Interface changes in an antibody Fv designed against bacterial nitrogen regulatory protein P-II

Target, nitrogen regulatory protein P-II: MKKIEAIIRSSHFYPVKDALHKIGIDFFTFQDVKGVGNQKSEKTIYRGQEYDLGSIARTKITIVASNDSVDEIINAILCSARTGEIGDGKIFISPIEQAIRIRSGERDITAL

Starting Fv, with heavy (HC) and light (LC) chains each numbered sequentially: VH: QVQLQQSGPDVVRPGVSVKISCKGSGYTSTFHVFHWVKQSHAKSLEWIGVILDFLDSAKYNQKFKGKAAITVDKSSSTAYLELARLTSEDSAIYYCASGDFLHLMDYWGQGTSVTVSS VL: DIVLTQSPATLSVTPGDSVSLSCRASQTVKKRLHWYQQKSHESPRLLIKYADELTSGIPSRFSGSGSGTDFTLSINSVETEDFGMYFCQQTTVLPWTFGAGTKLELK

This is the structural model for those sequences.
């Protein structure tokens, strides 16, 4: 099993969600995050002056899936989240030692 | 818009290997998917496997493990299918195919005929 | 492996007829079943994706239906350019598999 964490432009969340739905990935978590990088950060106006917040809003999607599904998920995210510009985000893949369904105690693939 | 150009037909003797090329062009994405499909004399279609040009390894139909090797040259957008230890059962048309999603084959090459003659 | 059984093996028709081609899966493939057309001496062409979504550029006389194990490709008013082979493919369970095809031919 793998954990797939995708940091994407928040504007591309629904395209990514739709692409994941088409491949049968309907259960995952997401959260709002802030990133620091080379892209121009968020700015705010106070008393007519522009201020740099030093961070950029992003959405983090977390998916746990079988090894057989990982490449399809990566491809779906790449195809739906890419603009070609700086700030498209990153995908992180890590192994998952165990998954346990809280309701039943089912383990690993049966817990997903 | 995407175009896949395959290498020309091969006539080979049993026991040798053949390597088929598939050059992709006209992509709007920088991440390319290459499938290989065998079409035998009986017109049946068999999925051999797939490679994504950003991955180190290909996925195979278990039936073709040890027979087929799929590779890609990312710089030229060219995928390769190598078939080993050819027999008459390997005589077929071999297609490459591509798509935006891993599981769809939106675009197909023209096919490469491989004939294994005794 | 999931076996896809297509019927009939051959369908002989006159242009203007409406026809239905069947594809049955040995186990559920949900809606990840796709239809391809292959004319004589040509490569396969994607017609219908996800059982019922028409591919861009395909005439509206083509339609698909079904989910699970039973799927149908329908051609309303067959035209002479429609003759050839039709294959279903599942992409739910590896290895991905194709049906043996239905030949649509002039009566």
């Amino acid at each position: 099993m793998k954990k797939i964490e995708a940091i994407i432009r928040s504007s591309h969340f629904y395209p990514v969600k739709d692409a994941l739905h088409k491949i049968g990935i309907d259960f995952f978590t997401f959260q709002d995050v802030k990133g620091v990088g080379n892209q121009k950060s968020e700015k705010t106006i106070y008393r007519g002056q522009e201020y740099d917040l030093g961070s950029i809003a992003r959405t983090k999607i977390t998916i746990v899936a079988s090894n057989d599904s990982v490449d399809e998920i990566i491809n779906a995210i790449l195809c739906s989240a890419r603009t070609g510009e700086i700030g498209d985000g990153k995908i992180f893949i890590s192994p998952i030692e165990q998954a346990i369904r809280i309701r039943s105690g089912e383990r690993d693939i049966t817990a997903l | 818009q995407v175009q896949l150009q395959q290498s020309g037909p091969d006539v080979v003797r049993p026991g040798v290997s053949v390597k088929i090329s598939c050059k992709g062009s006209g992509y709007t994405s920088t991440f390319h998917v290459f499938h290989w499909v065998k079409q035998s004399h009986a017109k049946s279609l068999e999925w051999i496997g797939v490679i994504l040009d950003f991955l180190d390894s290909a996925k195979y139909n278990q039936k073709f493990k040890g027979k087929a090797a799929i590779t890609v040259d990312k710089s030229s957008s060219t995928a390769y299918l190598e078939l080993a230890r050819l027999t008459s059962e390997d005589s077929a048309i071999y297609y490459c195919a591509s798509g935006d999603f891993l599981h769809l084959m939106d675009y197909w090459g023209q096919g490469t005929s491989v004939t294994v003659s005794s | 492996d999931i076996v896809l059984t297509q019927s009939p093996a051959t369908l002989s028709v006159t242009p203007g007829d409406s026809v239905s081609l069947s594809c049955r899966a040995s186990q559920t493939v949900k809606k990840r079943l796709h239809w391809y057309q292959q004319k004589s001496h040509e490569s396969p062409r994607l017609l219908i994706k996800y059982a019922d979504e028409l591919t861009s550029g395909i005439p509206s006389r083509f339609s698909g239906s079904g989910s699970g194990t039973d799927f149908t490709l329908s051609i309303n008013s067959v035209e002479t350019e429609d003759f050839g082979m039709y294959f279903c493919q599942q992409t739910t369970v590896l290895p991905w598999t194709f049906g043996a095809g239905t030949k649509l031919e002039l009566k």

All structures were computed, and every binding outcome is a prediction drawn from them, not a measurement.

Mutant 1. HC H103I replaced a CDR-H3 histidine that lay against target I23 and hydrogen-bonded to target E72. Binding-wise, the mutant was predicted to be greatly impaired relative to the starting design, which remained the reference. It could not be placed reliably on the target. Isoleucine offers a nonpolar surface but no hydrogen bond donor, so the loss of a partner for E72 was a plausible cause.

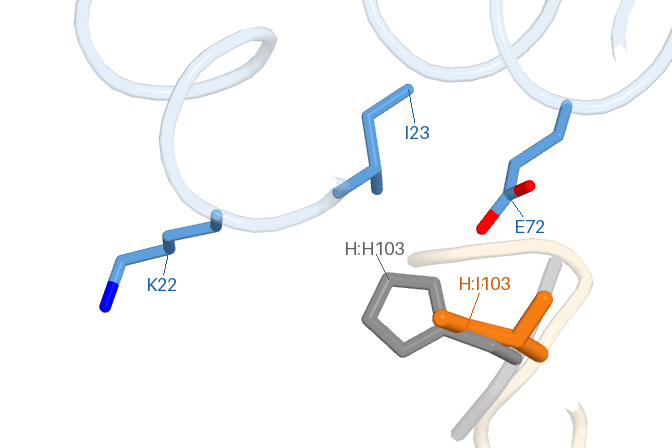
HC H103I near target K22, I23 and E72, with the old side chain gray, the new one orange and target residues blue. Dashes in these pictures mark polar contacts in a single prediction; some don't hold up in repeat predictions, and the text doesn't count them.

Mutant 2. HC T30Y, F101N and L102D were made together. In CDR-H1, T30 had hydrogen-bonded to target R82; in CDR-H3, F101 had contacted target A19 and A76, and L102 target E72 and N75. Compared with the reference, the set produced much looser predicted binding, with no dependable pose. It stripped hydrophobic surface from CDR-H3 and may have set a carboxylate beside target E72, but the effects were not separable.

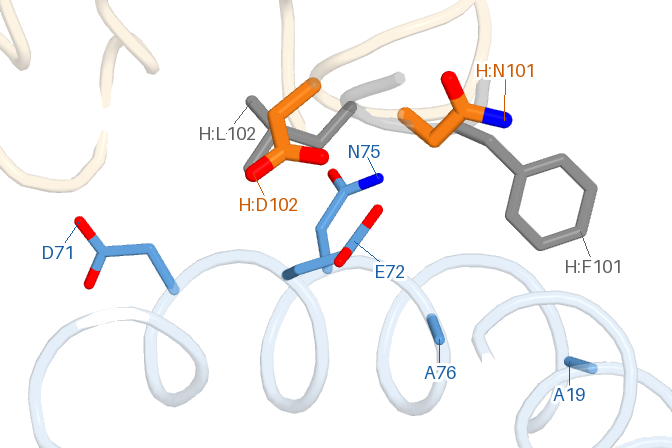
HC L102D and F101N, laid onto the earlier design's pose, with target A19, D71, E72, N75 and A76.

Mutant 3. HC T28Q altered a CDR-H1 residue that only grazed target R82. Against the reference, it likely tied on predicted binding, and it was not kept. The glutamine made no persistent target contact, suggesting that this side chain contributed little.

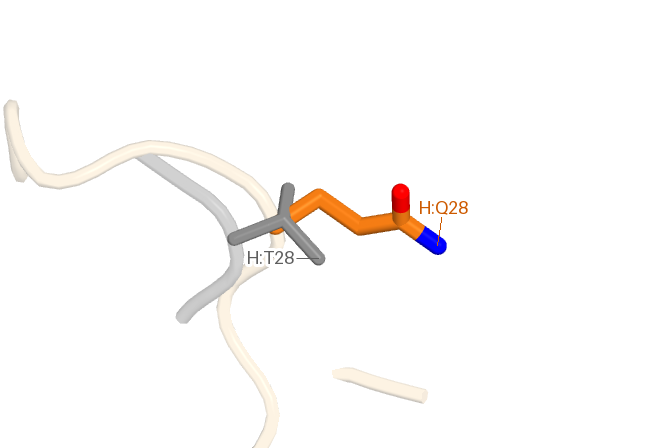
HC T28Q, with no target residue close enough to be drawn.

Mutant 4. HC L52V shortened a CDR-H2 side chain that rested against target N75. Engineered into the reference, the change greatly loosened modelled binding, and the pose became uncertain. Valine is shorter and branches closer to the backbone, so it may have failed to reach N75 or to support the surrounding loop.

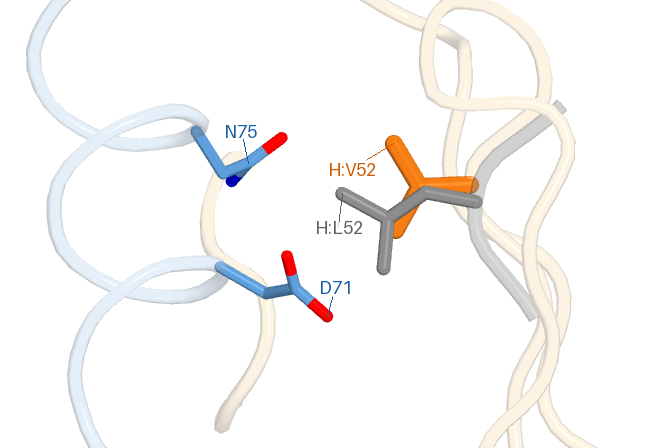
HC L52V with target D71 and N75.

Mutant 5. HC F101Y added a hydroxyl to the CDR-H3 ring that contacted target A19 and A76. Predicted affinity after this change was improved, and the mutant became the reference. The tyrosine lay against target A76 and C79. Its slightly longer reach may have suited this patch of small helical residues; no hydrogen bond appeared that would explain the gain.

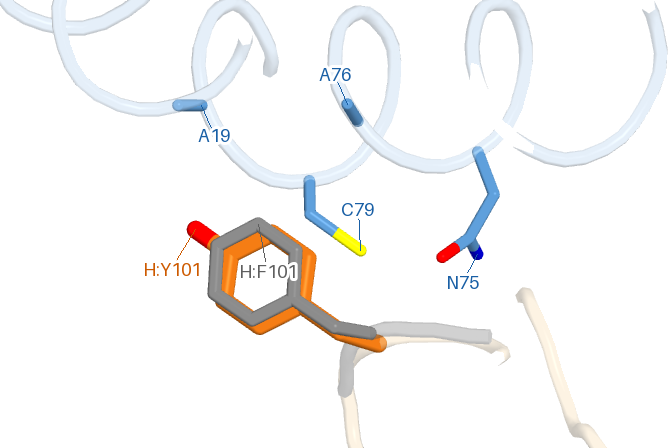
HC F101Y with target A19, N75, A76 and C79.

Mutant 6. HC Y101W enlarged the same ring, now in contact with target A76 and C79. Binding-wise, the mutant was predicted to be severely impaired, and Y101 was retained. No reliable complex emerged. The site had accommodated phenylalanine and tyrosine, so the broader indole was probably too bulky or unsuitably shaped.

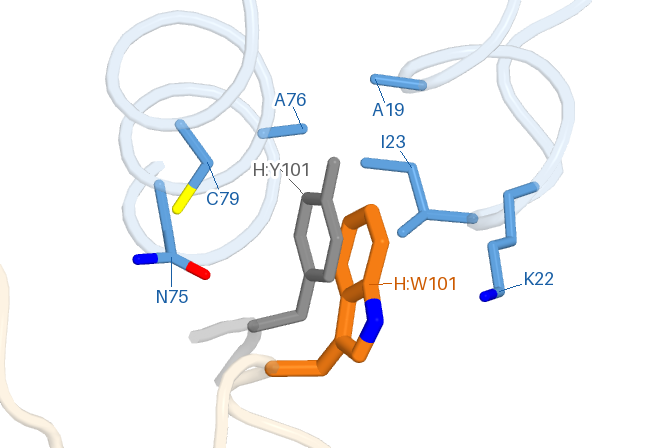
HC Y101W with target A19, K22, I23, N75, A76 and C79.

Mutant 7. HC V33Q replaced a CDR-H1 valine in marginal contact with target N75. Compared with the reference, it produced looser predicted binding and an uncertain pose. So slight a contact did not explain the loss; the valine may have supported neighbouring binder residues in a way that a long polar side chain could not.

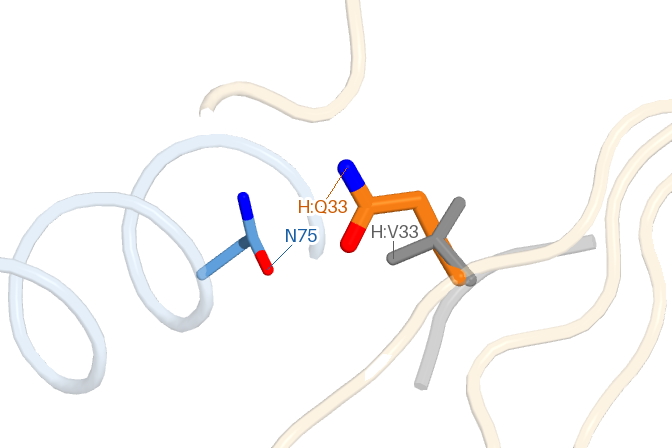
HC V33Q with target N75.

Mutant 8. LC E53W replaced a CDR-L2 glutamate that formed a salt bridge with target K22. Against the reference, it likely lost by a wide margin on predicted binding. The mutant had no well-defined position on the target. Removing the charge partner of K22, adding a bulky ring, or both could have been responsible.

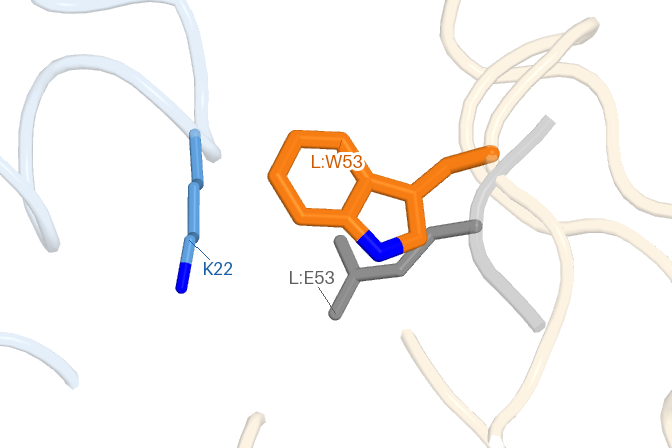
LC E53W with target K22.

Mutant 9. LC Y50T altered another CDR-L2 residue, whose side chain lay against target K22. Engineered into the reference, it loosened modelled binding and left the pose unresolved. An aromatic ring can cover the nonpolar stem of a lysine, and threonine was probably too short to do so.

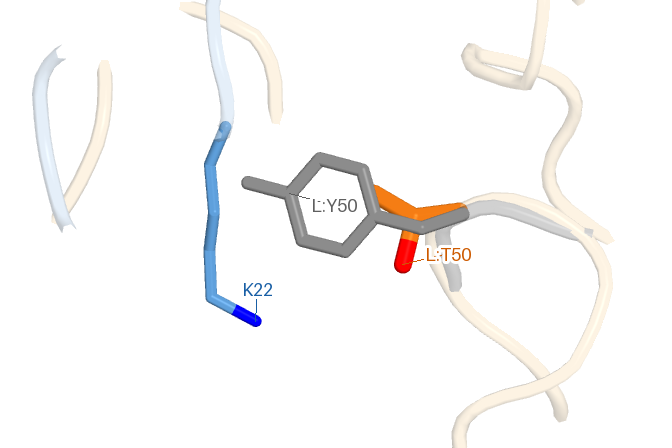
LC Y50T, laid onto the earlier design's pose, with target K22.

Mutant 10. HC T30P replaced a CDR-H1 threonine that, in the current reference, only brushed target R82. Predicted affinity after the change was greatly improved, and this mutant, which also carried HC Y101, became the reference. The proline sat against R82, a loop residue of the target. Its ring probably supplied a compact surface for the arginine and may also have held CDR-H1 in a favorable shape.

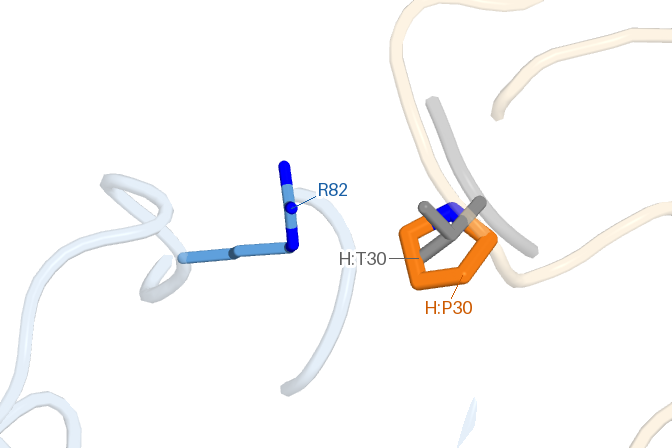
HC T30P with target R82.

Mutant 11. HC P30R and V33Q were combined with LC R32I. HC P30 had contacted target R82, and HC V33 had grazed target N75. LC R32, in CDR-L1, had lain against target I23, hydrogen-bonded to its backbone and formed a salt bridge with target E72. Binding-wise, the mutant was predicted to be greatly impaired, and no pose was dependable. V33Q had already been unfavorable alone. A positive charge near R82 and the loss of the E72 salt bridge may have added to this, although neither was isolated.

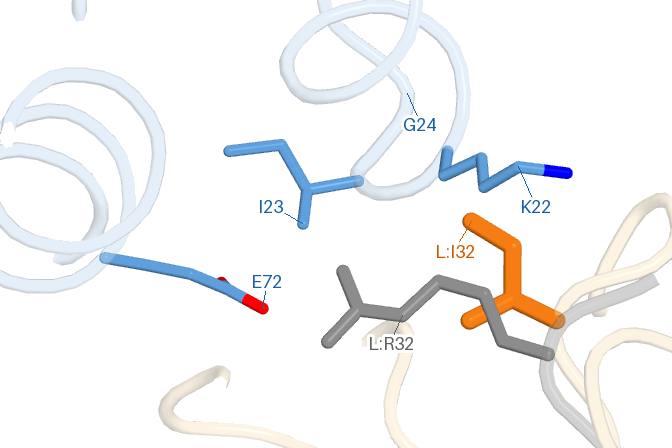
LC R32I with target K22, I23, G24 and E72.

Mutant 12. HC L102I altered the branching of a CDR-H3 residue that contacted target E72 and N75 and made a backbone hydrogen bond to N75. Compared with the reference, it produced roughly equivalent predicted binding, and leucine was retained. Isoleucine preserved these interactions, although a backbone hydrogen bond from HC T28 to target R82 disappeared. The position appeared to accept either aliphatic shape.

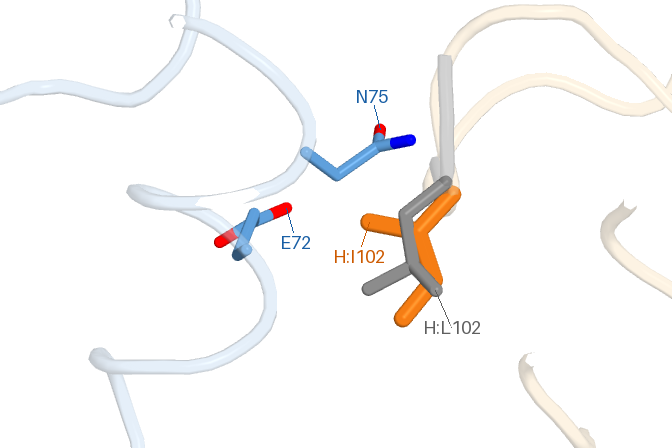
HC L102I with target E72 and N75.

Mutant 13. HC P30R, HC F54S and LC Y50G replaced residues that lay against target R82, L78 and K22, respectively. Against the reference, the combination likely lost heavily on predicted binding. It could not be positioned with any certainty. Ring surfaces were removed from CDR-H1, CDR-H2 and CDR-L2 at once, which plausibly weakened several parts of the interface, but no single change could be blamed.

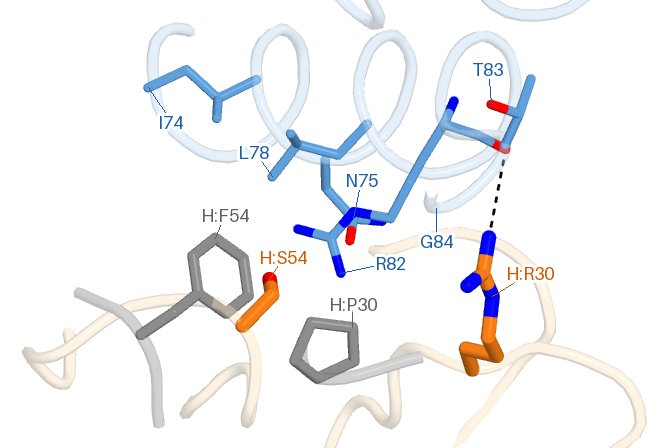
HC F54S and P30R with target I74, N75, L78, R82, T83 and G84.

Mutant 14. HC S29V, HC D100E and LC Y50S were introduced together. HC S29 had grazed target R82, HC D100 in CDR-H3 had made a backbone hydrogen bond to target N75, and LC Y50 had contacted target K22. Engineered into the reference, the set loosened modelled binding. HC V29 skimmed target C79 and R82, HC E100 kept the hydrogen bond and reached C79, and LC S50 had no lasting contact. HC Y101 left target A76 and C79 for K22, and HC T28 lost its backbone bond to R82. Removing the LC tyrosine may have allowed this rearrangement, though the other changes could have contributed.

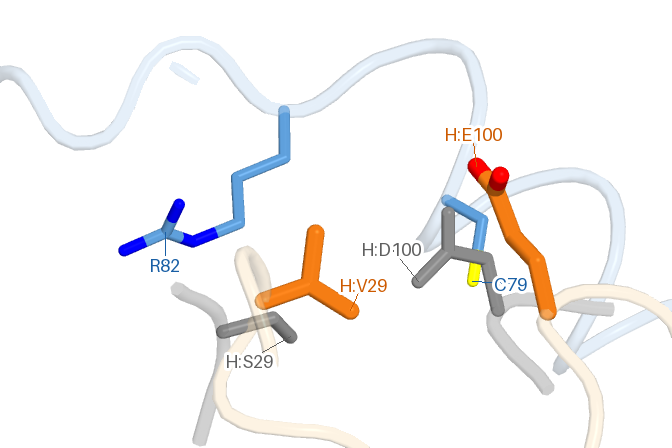
HC D100E and S29V with target C79 and R82.

Mutant 15. HC P30G, HC Y101R and LC Y50H were combined. HC P30 had contacted target R82, HC Y101 target A19, A76 and C79, and LC Y50 target K22. Predicted affinity after these changes was sharply reduced, with no reliable pose. Greater loop flexibility, a charge at a largely nonpolar patch and a smaller ring beside K22 were all possible, unseparated causes.

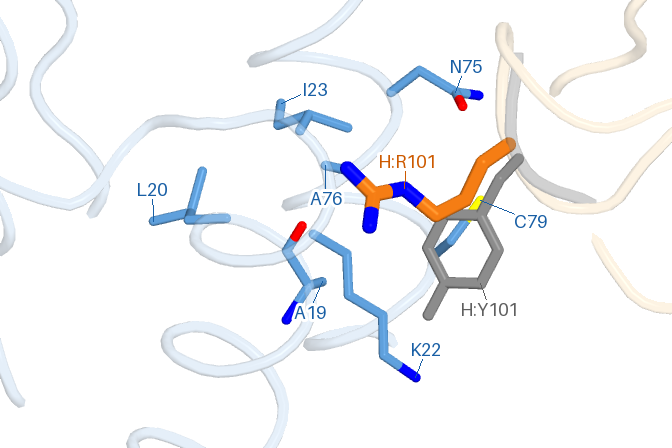
HC Y101R, laid onto the earlier design's pose, with target A19, L20, K22, I23, N75, A76 and C79.

Mutant 16. HC V33A trimmed the CDR-H1 valine that lightly touched target N75. Binding-wise, the mutant was predicted to be impaired. Alanine made no steady contact. HC L52 gained contact with target D71 and HC F54 with target N75, while the backbone hydrogen bonds from HC T28 to target R82 and from HC D100 to N75 were lost. Since glutamine had also been unfavorable, valine probably had the size and shape needed to position the nearby loops.

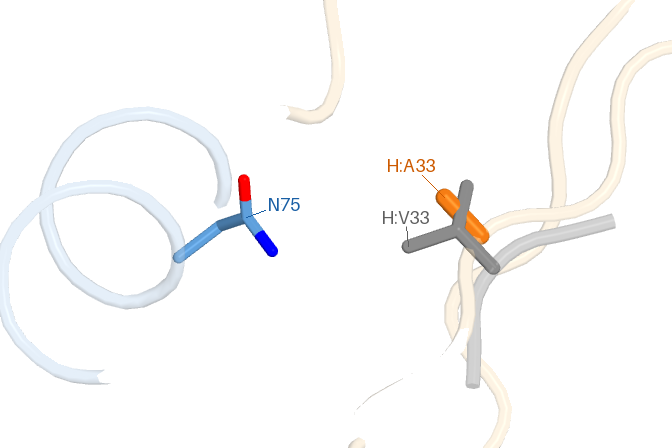
HC V33A with target N75.

Mutant 17. HC F54Y, A58T and D100N were made together. In CDR-H2, F54 had lain against target L78 and A58 had made no steady contact; D100 had made a backbone hydrogen bond to target N75. Compared with the reference, the set produced tighter predicted binding and became the new reference. HC Y54 kept the L78 contact and hydrogen-bonded to N75, T58 still lacked a steady contact, and N100 only brushed target C79. HC S29 also settled against target R82. The tyrosine's pairing of nonpolar and polar contacts offered a plausible explanation, but the gain belonged to the set as a whole.

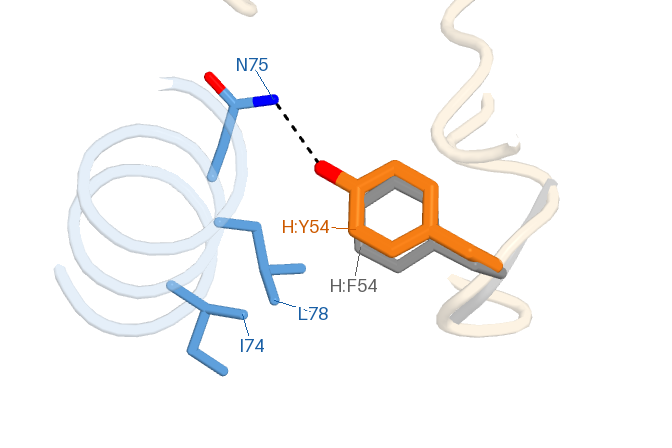
HC F54Y with target I74, N75 and L78.

Mutant 18. HC Y101R, this time alone, replaced the ring contacting target A19, A76 and C79. Against the reference, it likely lost on predicted binding and was not kept. The Fv adopted a different pose, in which the arginine lay against target I23, hydrogen-bonded to its backbone and formed a salt bridge with target E72. These interactions apparently did not make up for losing the aromatic fit at the original patch.

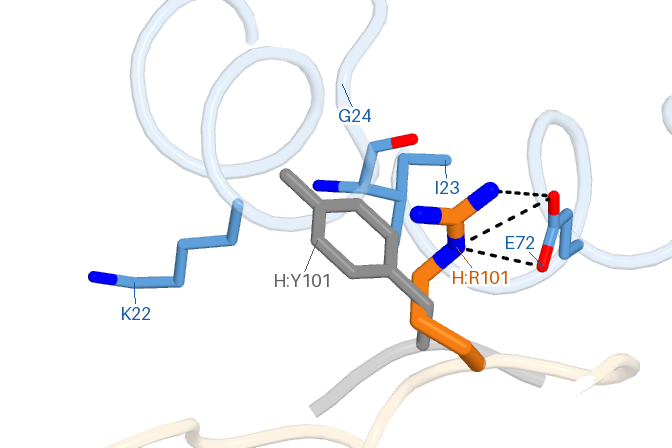
HC Y101R, with the old binder laid onto the new pose, near target K22, I23, G24 and E72.

Mutant 17 was the best design overall, carrying HC T30P, F54Y, A58T, D100N and F101Y with an unaltered LC. Its interface was modelled with confidence, and its predicted binding was far better than that of the starting design.

Final Fv: VH: QVQLQQSGPDVVRPGVSVKISCKGSGYTSPFHVFHWVKQSHAKSLEWIGVILDYLDSTKYNQKFKGKAAITVDKSSSTAYLELARLTSEDSAIYYCASGNYLHLMDYWGQGTSVTVSS VL: DIVLTQSPATLSVTPGDSVSLSCRASQTVKKRLHWYQQKSHESPRLLIKYADELTSGIPSRFSGSGSGTDFTLSINSVETEDFGMYFCQQTTVLPWTFGAGTKLELK

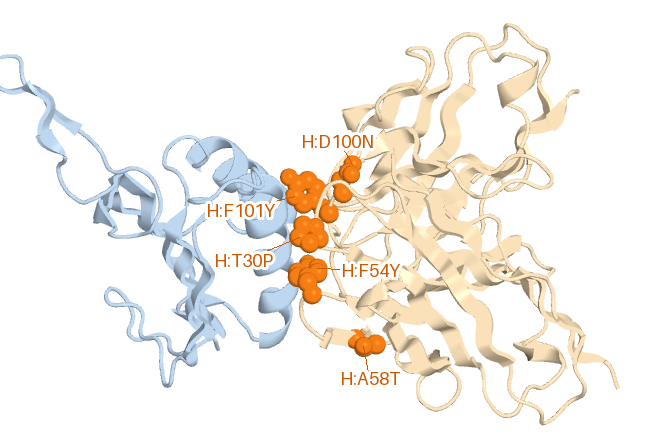
The whole final complex, with the target pale blue, the binder pale orange and side chains that differ from the start as orange spheres.

Taken together, the predictions favored compact rings and aliphatic side chains against the target's helices, with polar partners for its charged residues. HC 101 was best served by tyrosine over target A19, A76 and C79, and HC 30 by proline against target R82, which HC T28, S29 and F31 also engaged. HC F31 and Y54 covered target L78. Around target N75, the models favored leucine at HC 52, valine at HC 33 and leucine or isoleucine at HC 102. Target E72 and I23 were met by HC H103 and LC R32, and target K22 by the ring of LC Y50 and the carboxylate of LC E53. Target D71 was paired with HC L55, S57 and K59, positions that were not varied.

The predictions disfavored tryptophan or arginine at HC 101, shortening HC L52 or LC Y50, either shrinking or lengthening HC V33, and replacing the polar partners HC H103 or LC E53 with hydrophobic residues.